The target is a polymerase nucleotidyl transferase domain-containing protein from the FCB group.

Target sequence: MGISDQTIEKLRKFCKSCGINTMYLFGSYARNEADSASDLDLLVVFDDNLQLSYLDVLKLKEELEKLTGTRIDLLEEKAIRNPLRRKRILEERVLLYAS

Starting nanobody, numbered sequentially along the chain: EVQLVESGGGLVQPGGSLRLSCAASGFFFDLFPMSWVRQAPGKGLEWVSYINRNGDTTNYADSVKGRFTISRDNSKNTLYLQMNSLRAEDTASYYCARQSKTSPRNNVWGQGTLVTVSS

The two are predicted to dock like this:
């Protein structure tokens, strides 16, 4: 199960509206292994001009869930601490948006 | 669609005052720092003022310090520039800007509002 073109277009507009410079898909959707219970796993890089709080990111996650109708796992690239997890994500990620 | 629309410009005498407004739409205004820039006829862009997302940090060009005040109302998605003690050299088109530090292609400007200071 993959991500629809309509959903991709919604995500791209969202990136422009909140200062996300880069968005990738990762996890089961990127591997084309997602089912109806799968989270949509998104990896993002925000513009350096923004200094977002944890609550700001949570608000953006909630807006993404409204937009897509799907549970979102929203991960900032700078927040990945585990090197094995980082390697796995970098290997499977699929670019959705770059400014 | 991300939009910025400036208003409030006009003809004013030296020493007078104007208040410019900038209506923002299509983005989460309260996440972004904002700026005013201006362009005098036949000249390049000149940065005027900066305000951070919550309004508690502001900066001004030396040429306007003490005369201009930037402010914002996040509940109305609106940026303001109060211009007092206007001088002929303040004559310019004034632009509201959402600037990107990492990608100039992501800069967003309005169409501008013309301020003419003349007796």
């Amino acid at each position: 199960m993959g991500i629809s073109d309509q959903t991709i277009e919604k995500l791209r507009k969202f990136c422009k509206s909140c200062g996300i410079n880069t968005m990738y898909l990762f996890g089961s959707y990127a591997r084309n292994e997602a089912d109806s219970a799968s989270d949509l796993d998104l990896l993002v890089v925000f513009d350096d001009n923004l200094q977002l709080s944890y609550l700001d990111v949570l608000k953006l996650k909630e807006e993404l869930e409204k937009l897509t109708g799907t549970r979102i796992d929203l991960l900032e690239e700078k927040a990945i601490r585990n090197p094995l997890r980082r390697k796995r994500i970098l290997e499977e990620r699929v670019l959705l948006y770059a400014s | 669609e991300v939009q910025l629309v400036e208003s409030g410009g006009g003809l004013v005498q030296p020493g007078g005052s104007l208040r410019l407004s900038c209506a923002a739409s299509g983005f989460f205004f309260d996440l972004f720092p904002m700026s005013w820039v201006r362009q005098a006829p036949g000249k390049g862009l000149e940065w005027v003022s900066y305000i951070n997302r919550n309004g508690d940090t502001t900066n001004y060009a030396d040429s306007v310090k003490g005369r201009f005040t930037i402010s914002r109302d996040n509940s109305k998605n609106t940026l303001y520039l109060q211009m007092n003690s206007l001088r002929a050299e303040d004559t310019a088109s004034y632009y509201c800007a959402r600037q990107s530090k990492t990608s100039p292609r992501n800069n967003v400007w309005g169409q501008g509002t013309l301020v003419t200071v003349s007796s």

All structures and outcomes described here are computed predictions, not measurements.

## Candidate 1: Phe28 and Phe32

Leucine in place of both Phe28 and Phe32 of the starting nanobody is predicted to impair binding severely. In that baseline, Phe28 rests against the target's Phe14, Cys18, Leu60 and Glu63, and Phe32 against its Cys18, Gly19 and Leu50. The candidate cannot be placed reliably, perhaps because leucine fills one or both sites less fully.

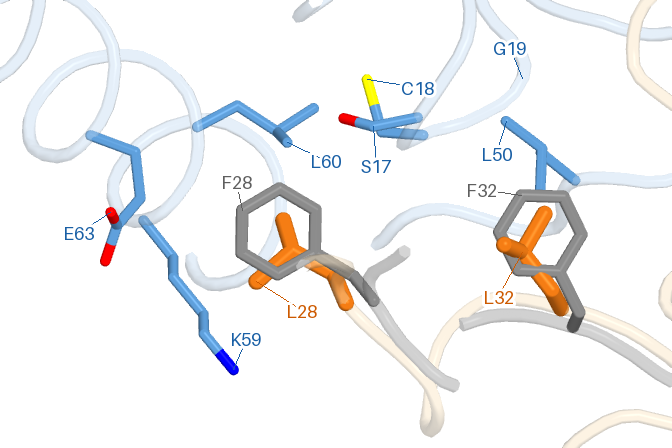
Leucine in place of Phe28 and Phe32 near target Cys18, Leu50 and Leu60, with old side chains gray, new ones orange and target residues blue. Only one of the repeated predictions is pictured each time, with dashes for its possible hydrogen bonds; some don't hold up in repeat predictions, and the text doesn't count them.

## Candidate 2: Thr102 and Asn106

With proline in place of Thr102 and valine in place of Asn106, predicted binding is reduced. Both original CDR3 residues hydrogen-bond to target Asn21, and Thr102 also to target Asp47. Neither new side chain can form such bonds, which may explain why the binder's position becomes uncertain.

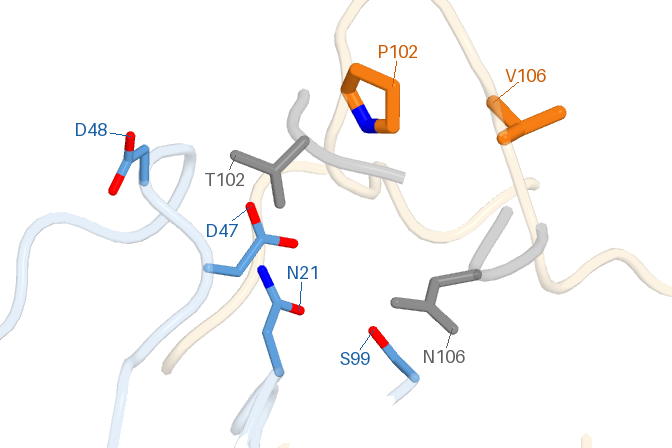
Proline in place of Thr102 and valine in place of Asn106, near target Asn21 and Asp47.

## Candidate 3: Asp30 and Ser103

Threonine in place of Asp30, with alanine in place of Ser103, is computed to be highly unfavorable. Asp30 only grazes target Lys59, as Ser103 does target Ser99, yet no dependable binding arrangement remains. These marginal contacts do not explain the loss.

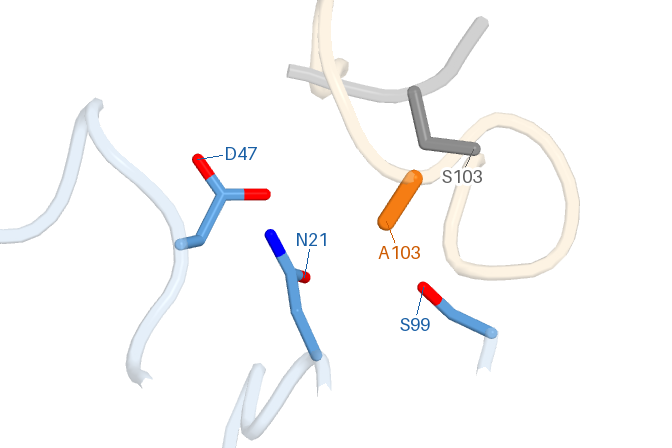
Alanine in place of Ser103, with target Asn21, Asp47 and Ser99.

## Candidate 4: Arg53

Glycine in place of Arg53 is predicted to destabilize the complex greatly. This CDR2 arginine forms a salt bridge with target Asp56, and the candidate has no clear placement. Losing the charge pair is a likely cause, though glycine may also loosen the loop.

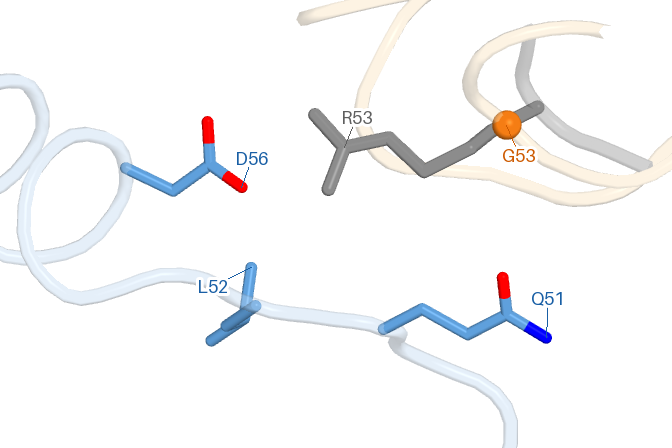
Glycine in place of Arg53, with target Gln51, Leu52 and Asp56.

## Candidate 5: Gly26 and Lys101

Glutamate in place of Gly26, with asparagine in place of Lys101, is predicted to improve binding. Position 26 still only brushes target Ser17, and Asn101 keeps the backbone hydrogen bond to target Asp47 and the contact with target Asn49. Elsewhere, binder Arg105 gains a hydrogen bond to the backbone of target Ser99. That may contribute, but neither swap can be credited alone. Both enter the baseline.

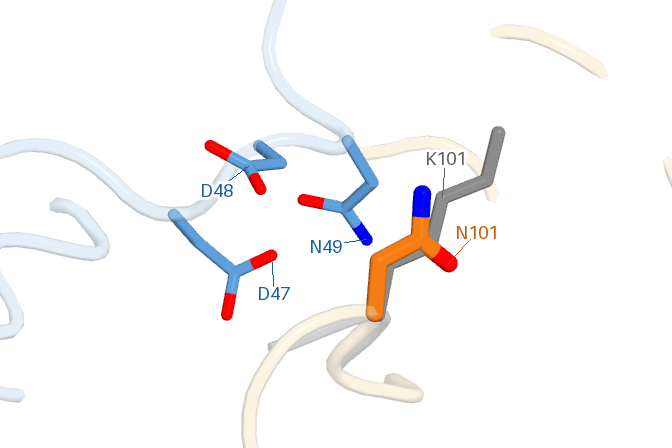
Asparagine in place of Lys101, beside target Asp47, Asp48 and Asn49.

## Candidate 6: Phe27

With valine in place of Phe27, predicted binding is sharply reduced from the new baseline. The ring lies against target Ser17, whereas the valine variant cannot be positioned with confidence. A short, branched side chain may fail to reach the target helix or to support the shape of CDR1.

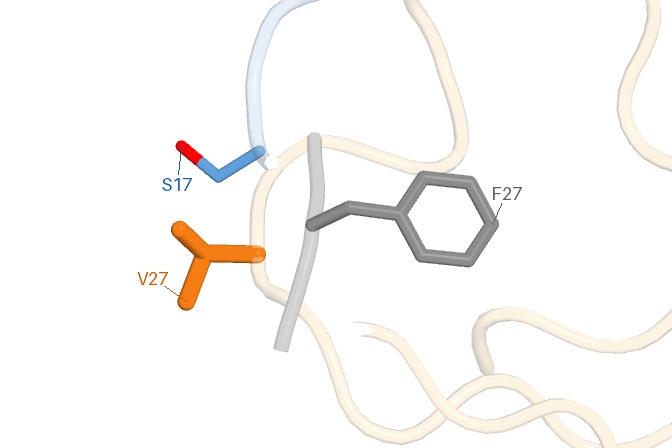
Valine in place of Phe27, overlaid on the baseline pose beside target Ser17.

## Candidate 7: Arg53 and Asn101

Lysine in place of Arg53 and glutamine in place of Asn101 are together computed to be strongly unfavorable. In the baseline, Arg53 both pairs with target Asp56 and hydrogen-bonds to the backbone of target Gln51, while Asn101 meets target Asp47 and Asn49. The new arrangement is unresolved. Lysine keeps the charge but may not span both partners as arginine's forked tip does; the glutamine could also be responsible.

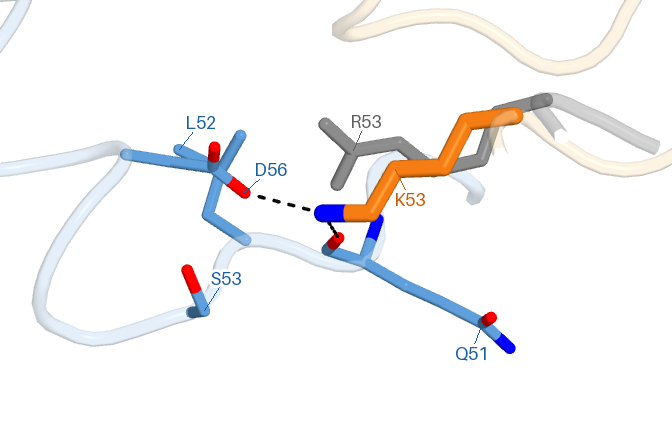
Lysine in place of Arg53, near target Gln51 and Asp56.

## Candidate 8: Arg98 and Asn101

Putting lysine in place of Arg98 and arginine in place of Asn101 is predicted to impair binding greatly. Arg98 hydrogen-bonds to the backbone of target Lys16, and the backbone of Asn101 to target Asp47. No trustworthy contacts emerge for the replacements. Lysine may miss arginine's bonding geometry, but the two effects cannot be separated.

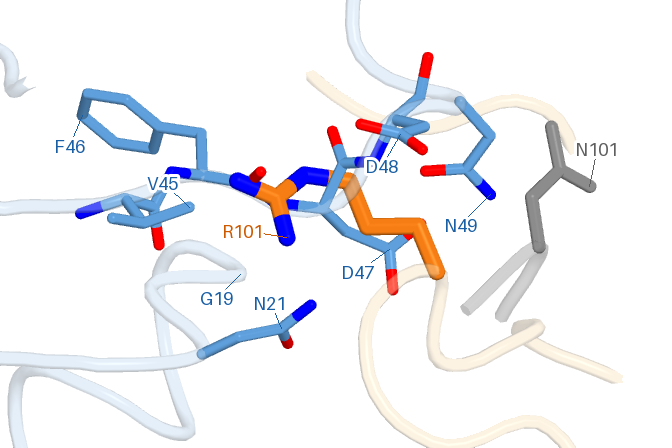
Arginine in place of Asn101, overlaid on the baseline pose near target Asp47, Asp48 and Asn49.

## Candidate 9: Pro33 and Ser100

Threonine in place of both Pro33 and Ser100 is predicted to destabilize the complex severely. Pro33 sits against target Asn49, whereas Thr33 makes no consistent contact. Thr100 still hydrogen-bonds to target Asp47, but binder Asn101 and Thr102 lose their bonds to that aspartate, and binder Gln99 loses its backbone bond to target Asn49. Lost proline rigidity or the extra methyl at 100 may shift CDR3.

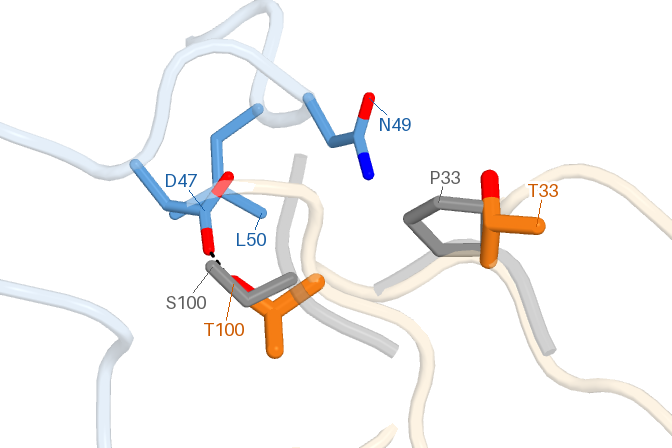
Threonine in place of Pro33 and Ser100, with target Asp47, Asn49 and Leu50.

## Candidate 10: Phe28

Tyrosine in place of Phe28 is computed to be unfavorable. It keeps the contacts with target Phe14, Ser17, Cys18 and Leu60, including the backbone bond to Ser17. However, it no longer touches target Glu63, and binder Thr102 loses its bond to target Asp47. The hydroxyl may fit poorly in this largely nonpolar patch and nudge the binder.

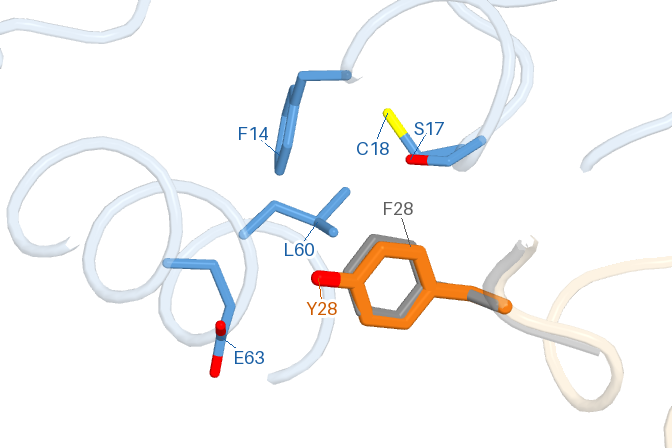
Tyrosine in place of Phe28, among target Phe14, Cys18, Leu60 and Glu63.

## Candidate 11: Leu31 and Arg105

With valine in place of Leu31 and tyrosine in place of Arg105, predicted binding is greatly reduced. Leu31 nestles among target Cys18, Leu52, Asp56 and Leu60, and Arg105 bonds to the backbone of target Ser99. The candidate's placement is unreliable, possibly because valine leaves a gap, tyrosine misses that bond, or both.

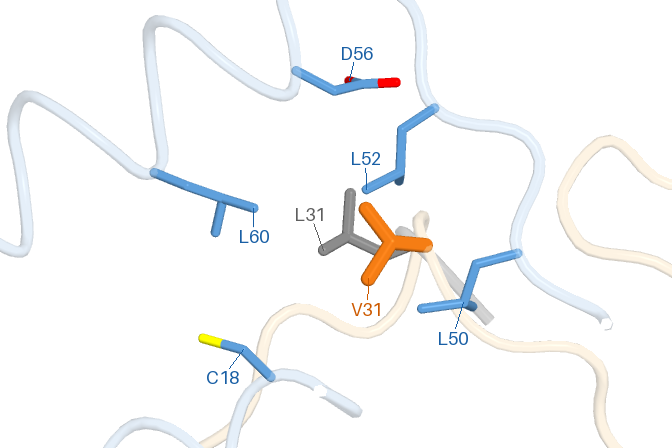
Valine in place of Leu31, among target Cys18, Leu52, Asp56 and Leu60.

## Candidate 12: Thr102

Asparagine in place of Thr102 is predicted to stabilize the complex. Threonine hydrogen-bonds to target Asn21 and Asp47 and leans on target Asp48. Asparagine keeps the Asn21 bond, touches Asp47 without bonding to it, and hydrogen-bonds to both the side chain and backbone of Asp48. Its amide reaches farther and offers separate donor and acceptor groups, which probably suits this polar loop. The swap joins the baseline.

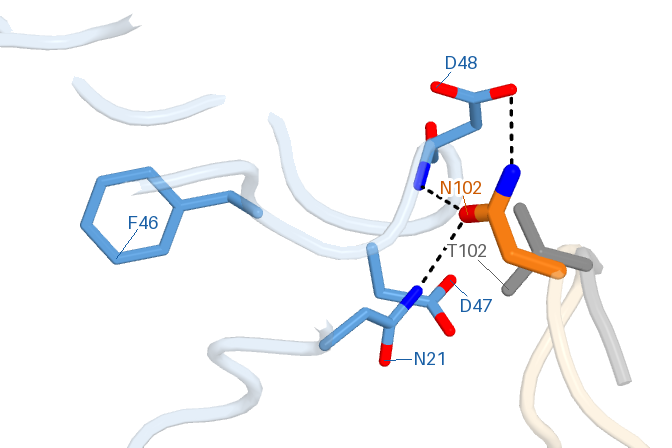
Asparagine in place of Thr102, with target Asn21, Asp47 and Asp48.

## Candidate 13: Arg98

Phenylalanine in place of Arg98 is predicted to impair binding severely. The ring cannot reproduce arginine's hydrogen bond to the backbone of target Lys16, and no convincing complex emerges. This single swap suggests that the position needs arginine's reach and donors, or cannot accommodate a ring.

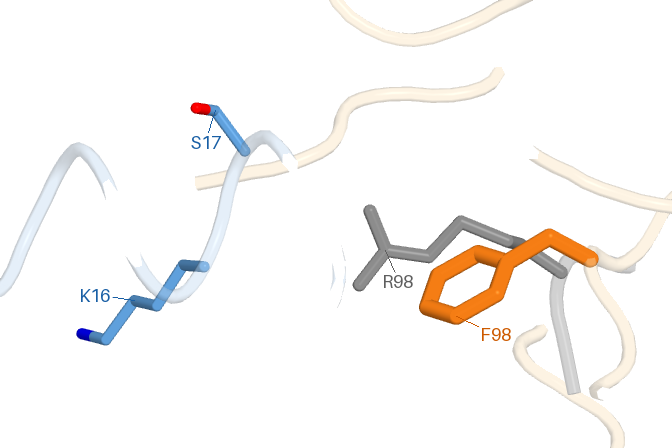
Phenylalanine in place of Arg98, overlaid on the baseline pose near target Lys16 and Ser17.

## Candidate 14: Ser100 and Asn102

Isoleucine in place of Ser100, with proline in place of Asn102, is computed to be highly unfavorable. Ser100 hydrogen-bonds to target Asp47, and Asn102 to target Asn21 and Asp48. The binder's position is now in doubt, plausibly because nonpolar side chains leave these groups without partners.

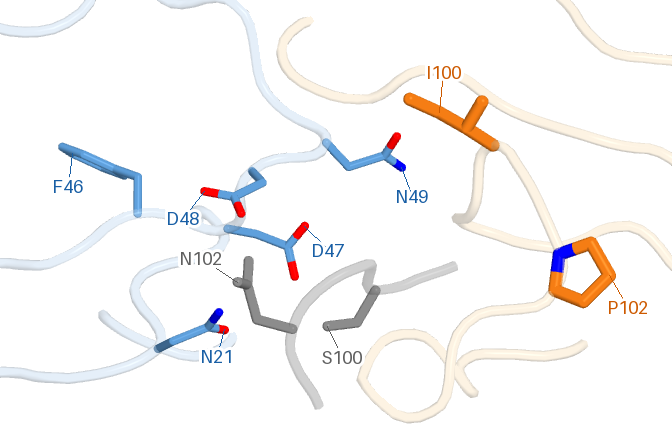
Isoleucine in place of Ser100 and proline in place of Asn102, overlaid on the baseline pose near target Asn21, Asp47 and Asp48.

## Candidate 15: Phe32

With tyrosine in place of Phe32, predicted binding is sharply reduced. Phenylalanine fits against target Cys18, Gly19 and Leu50, and adding just a hydroxyl leaves the complex poorly defined. The site may offer that group neither room nor a bonding partner.

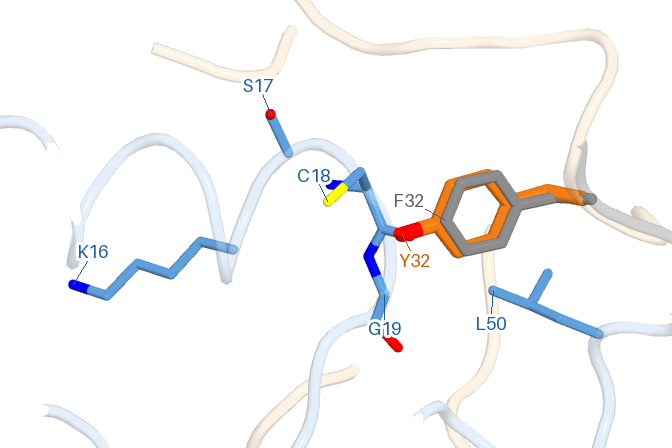
Tyrosine in place of Phe32, near target Cys18, Gly19 and Leu50.

## Candidate 16: Gln99 and Asn101

Leucine in place of the binder's Gln99, with lysine in place of Asn101, is computed to be favorable. The backbone hydrogen bonds persist, from position 99 to target Asn49 and from 101 to target Asp47. The restored lysine touches target Asp48 as well as Asn49, and its charge may complement this acidic loop. Leucine could equally help by shaping CDR3, so the credit stays open. Both swaps are carried forward.

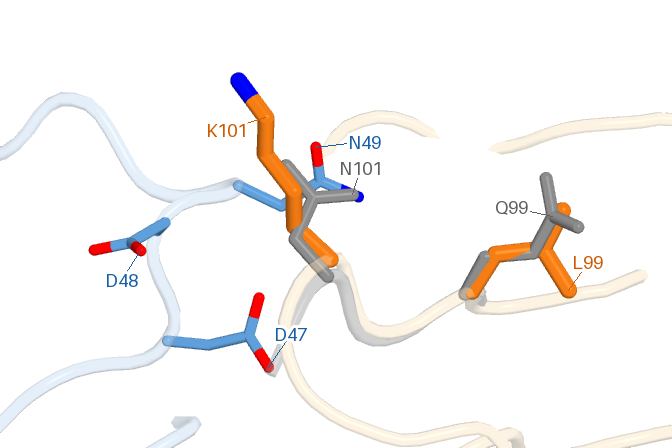
Leucine in place of Gln99 and lysine in place of Asn101, beside target Asp47, Asp48 and Asn49.

## Candidate 17: Phe32 and Lys101

Tyrosine in place of Phe32, with isoleucine in place of Lys101, is predicted to destabilize the complex greatly. In the baseline, Phe32 meets target Ser17, Cys18, Gly19 and Leu50, while Lys101 lies along target Asp47 to Asn49. The new contacts cannot be assigned reliably. Given candidate 15, tyrosine may suffice to explain the loss, leaving isoleucine's effect unknown.

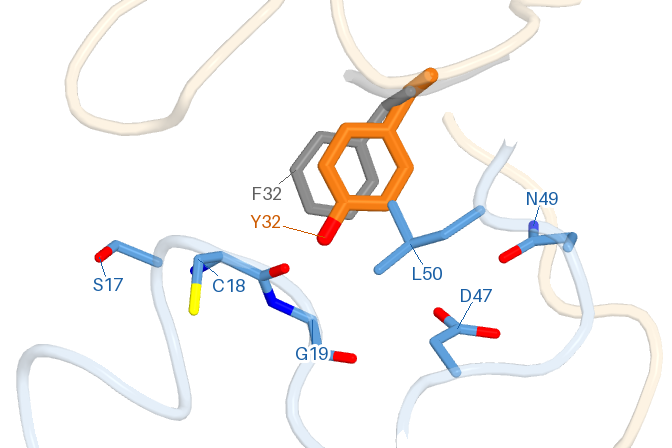
Tyrosine in place of Phe32, with target Ser17, Cys18, Gly19 and Leu50.

## The resulting design

Candidate 16 is the best overall, and its predicted binding is greatly improved over the start. It carries glutamate in place of Gly26, leucine in place of Gln99 and asparagine in place of Thr102, with position 101 back to lysine.

Final sequence: EVQLVESGGGLVQPGGSLRLSCAASEFFFDLFPMSWVRQAPGKGLEWVSYINRNGDTTNYADSVKGRFTISRDNSKNTLYLQMNSLRAEDTASYYCARLSKNSPRNNVWGQGTLVTVSS

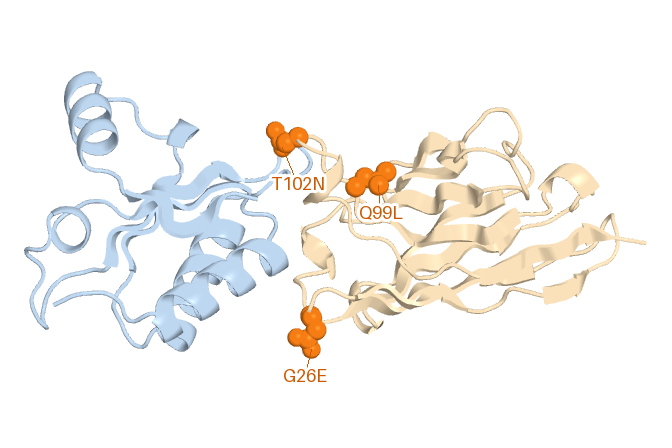
The final complex, with the target pale blue, the binder pale orange and the side chains that differ from the start as orange spheres.

## What this target wants

Against the target's Phe14, Cys18, Leu50, Leu52 and Leu60, the predictions favor a nonpolar CDR1 built on Phe28, Leu31 and Phe32, with Phe27 alongside at target Ser17. They also favor arginine at binder positions 53 and 98, the first reaching target Asp56 and Gln51, the second the backbone of target Lys16.

At the target's Asn21 and its Asp47 to Asn49 loop, the predicted preference is for CDR3 hydrogen bonds, most clearly from an amide at binder position 102. The binder's Ser100, Asn106 and backbone at 99 and 101 complete the network, while its Arg105 reaches target Ser99. Positions 26, 99 and 101 accept some variation, though none is tested alone.

Single swaps argue against tyrosine at binder position 28 or 32, valine at 27, glycine at 53 and phenylalanine at 98. Paired swaps suggest, less firmly, avoiding smaller side chains at 28, 31 and 32, lysine at 53 or 98, the loss of Pro33, and nonpolar residues at 100, 102 and 106.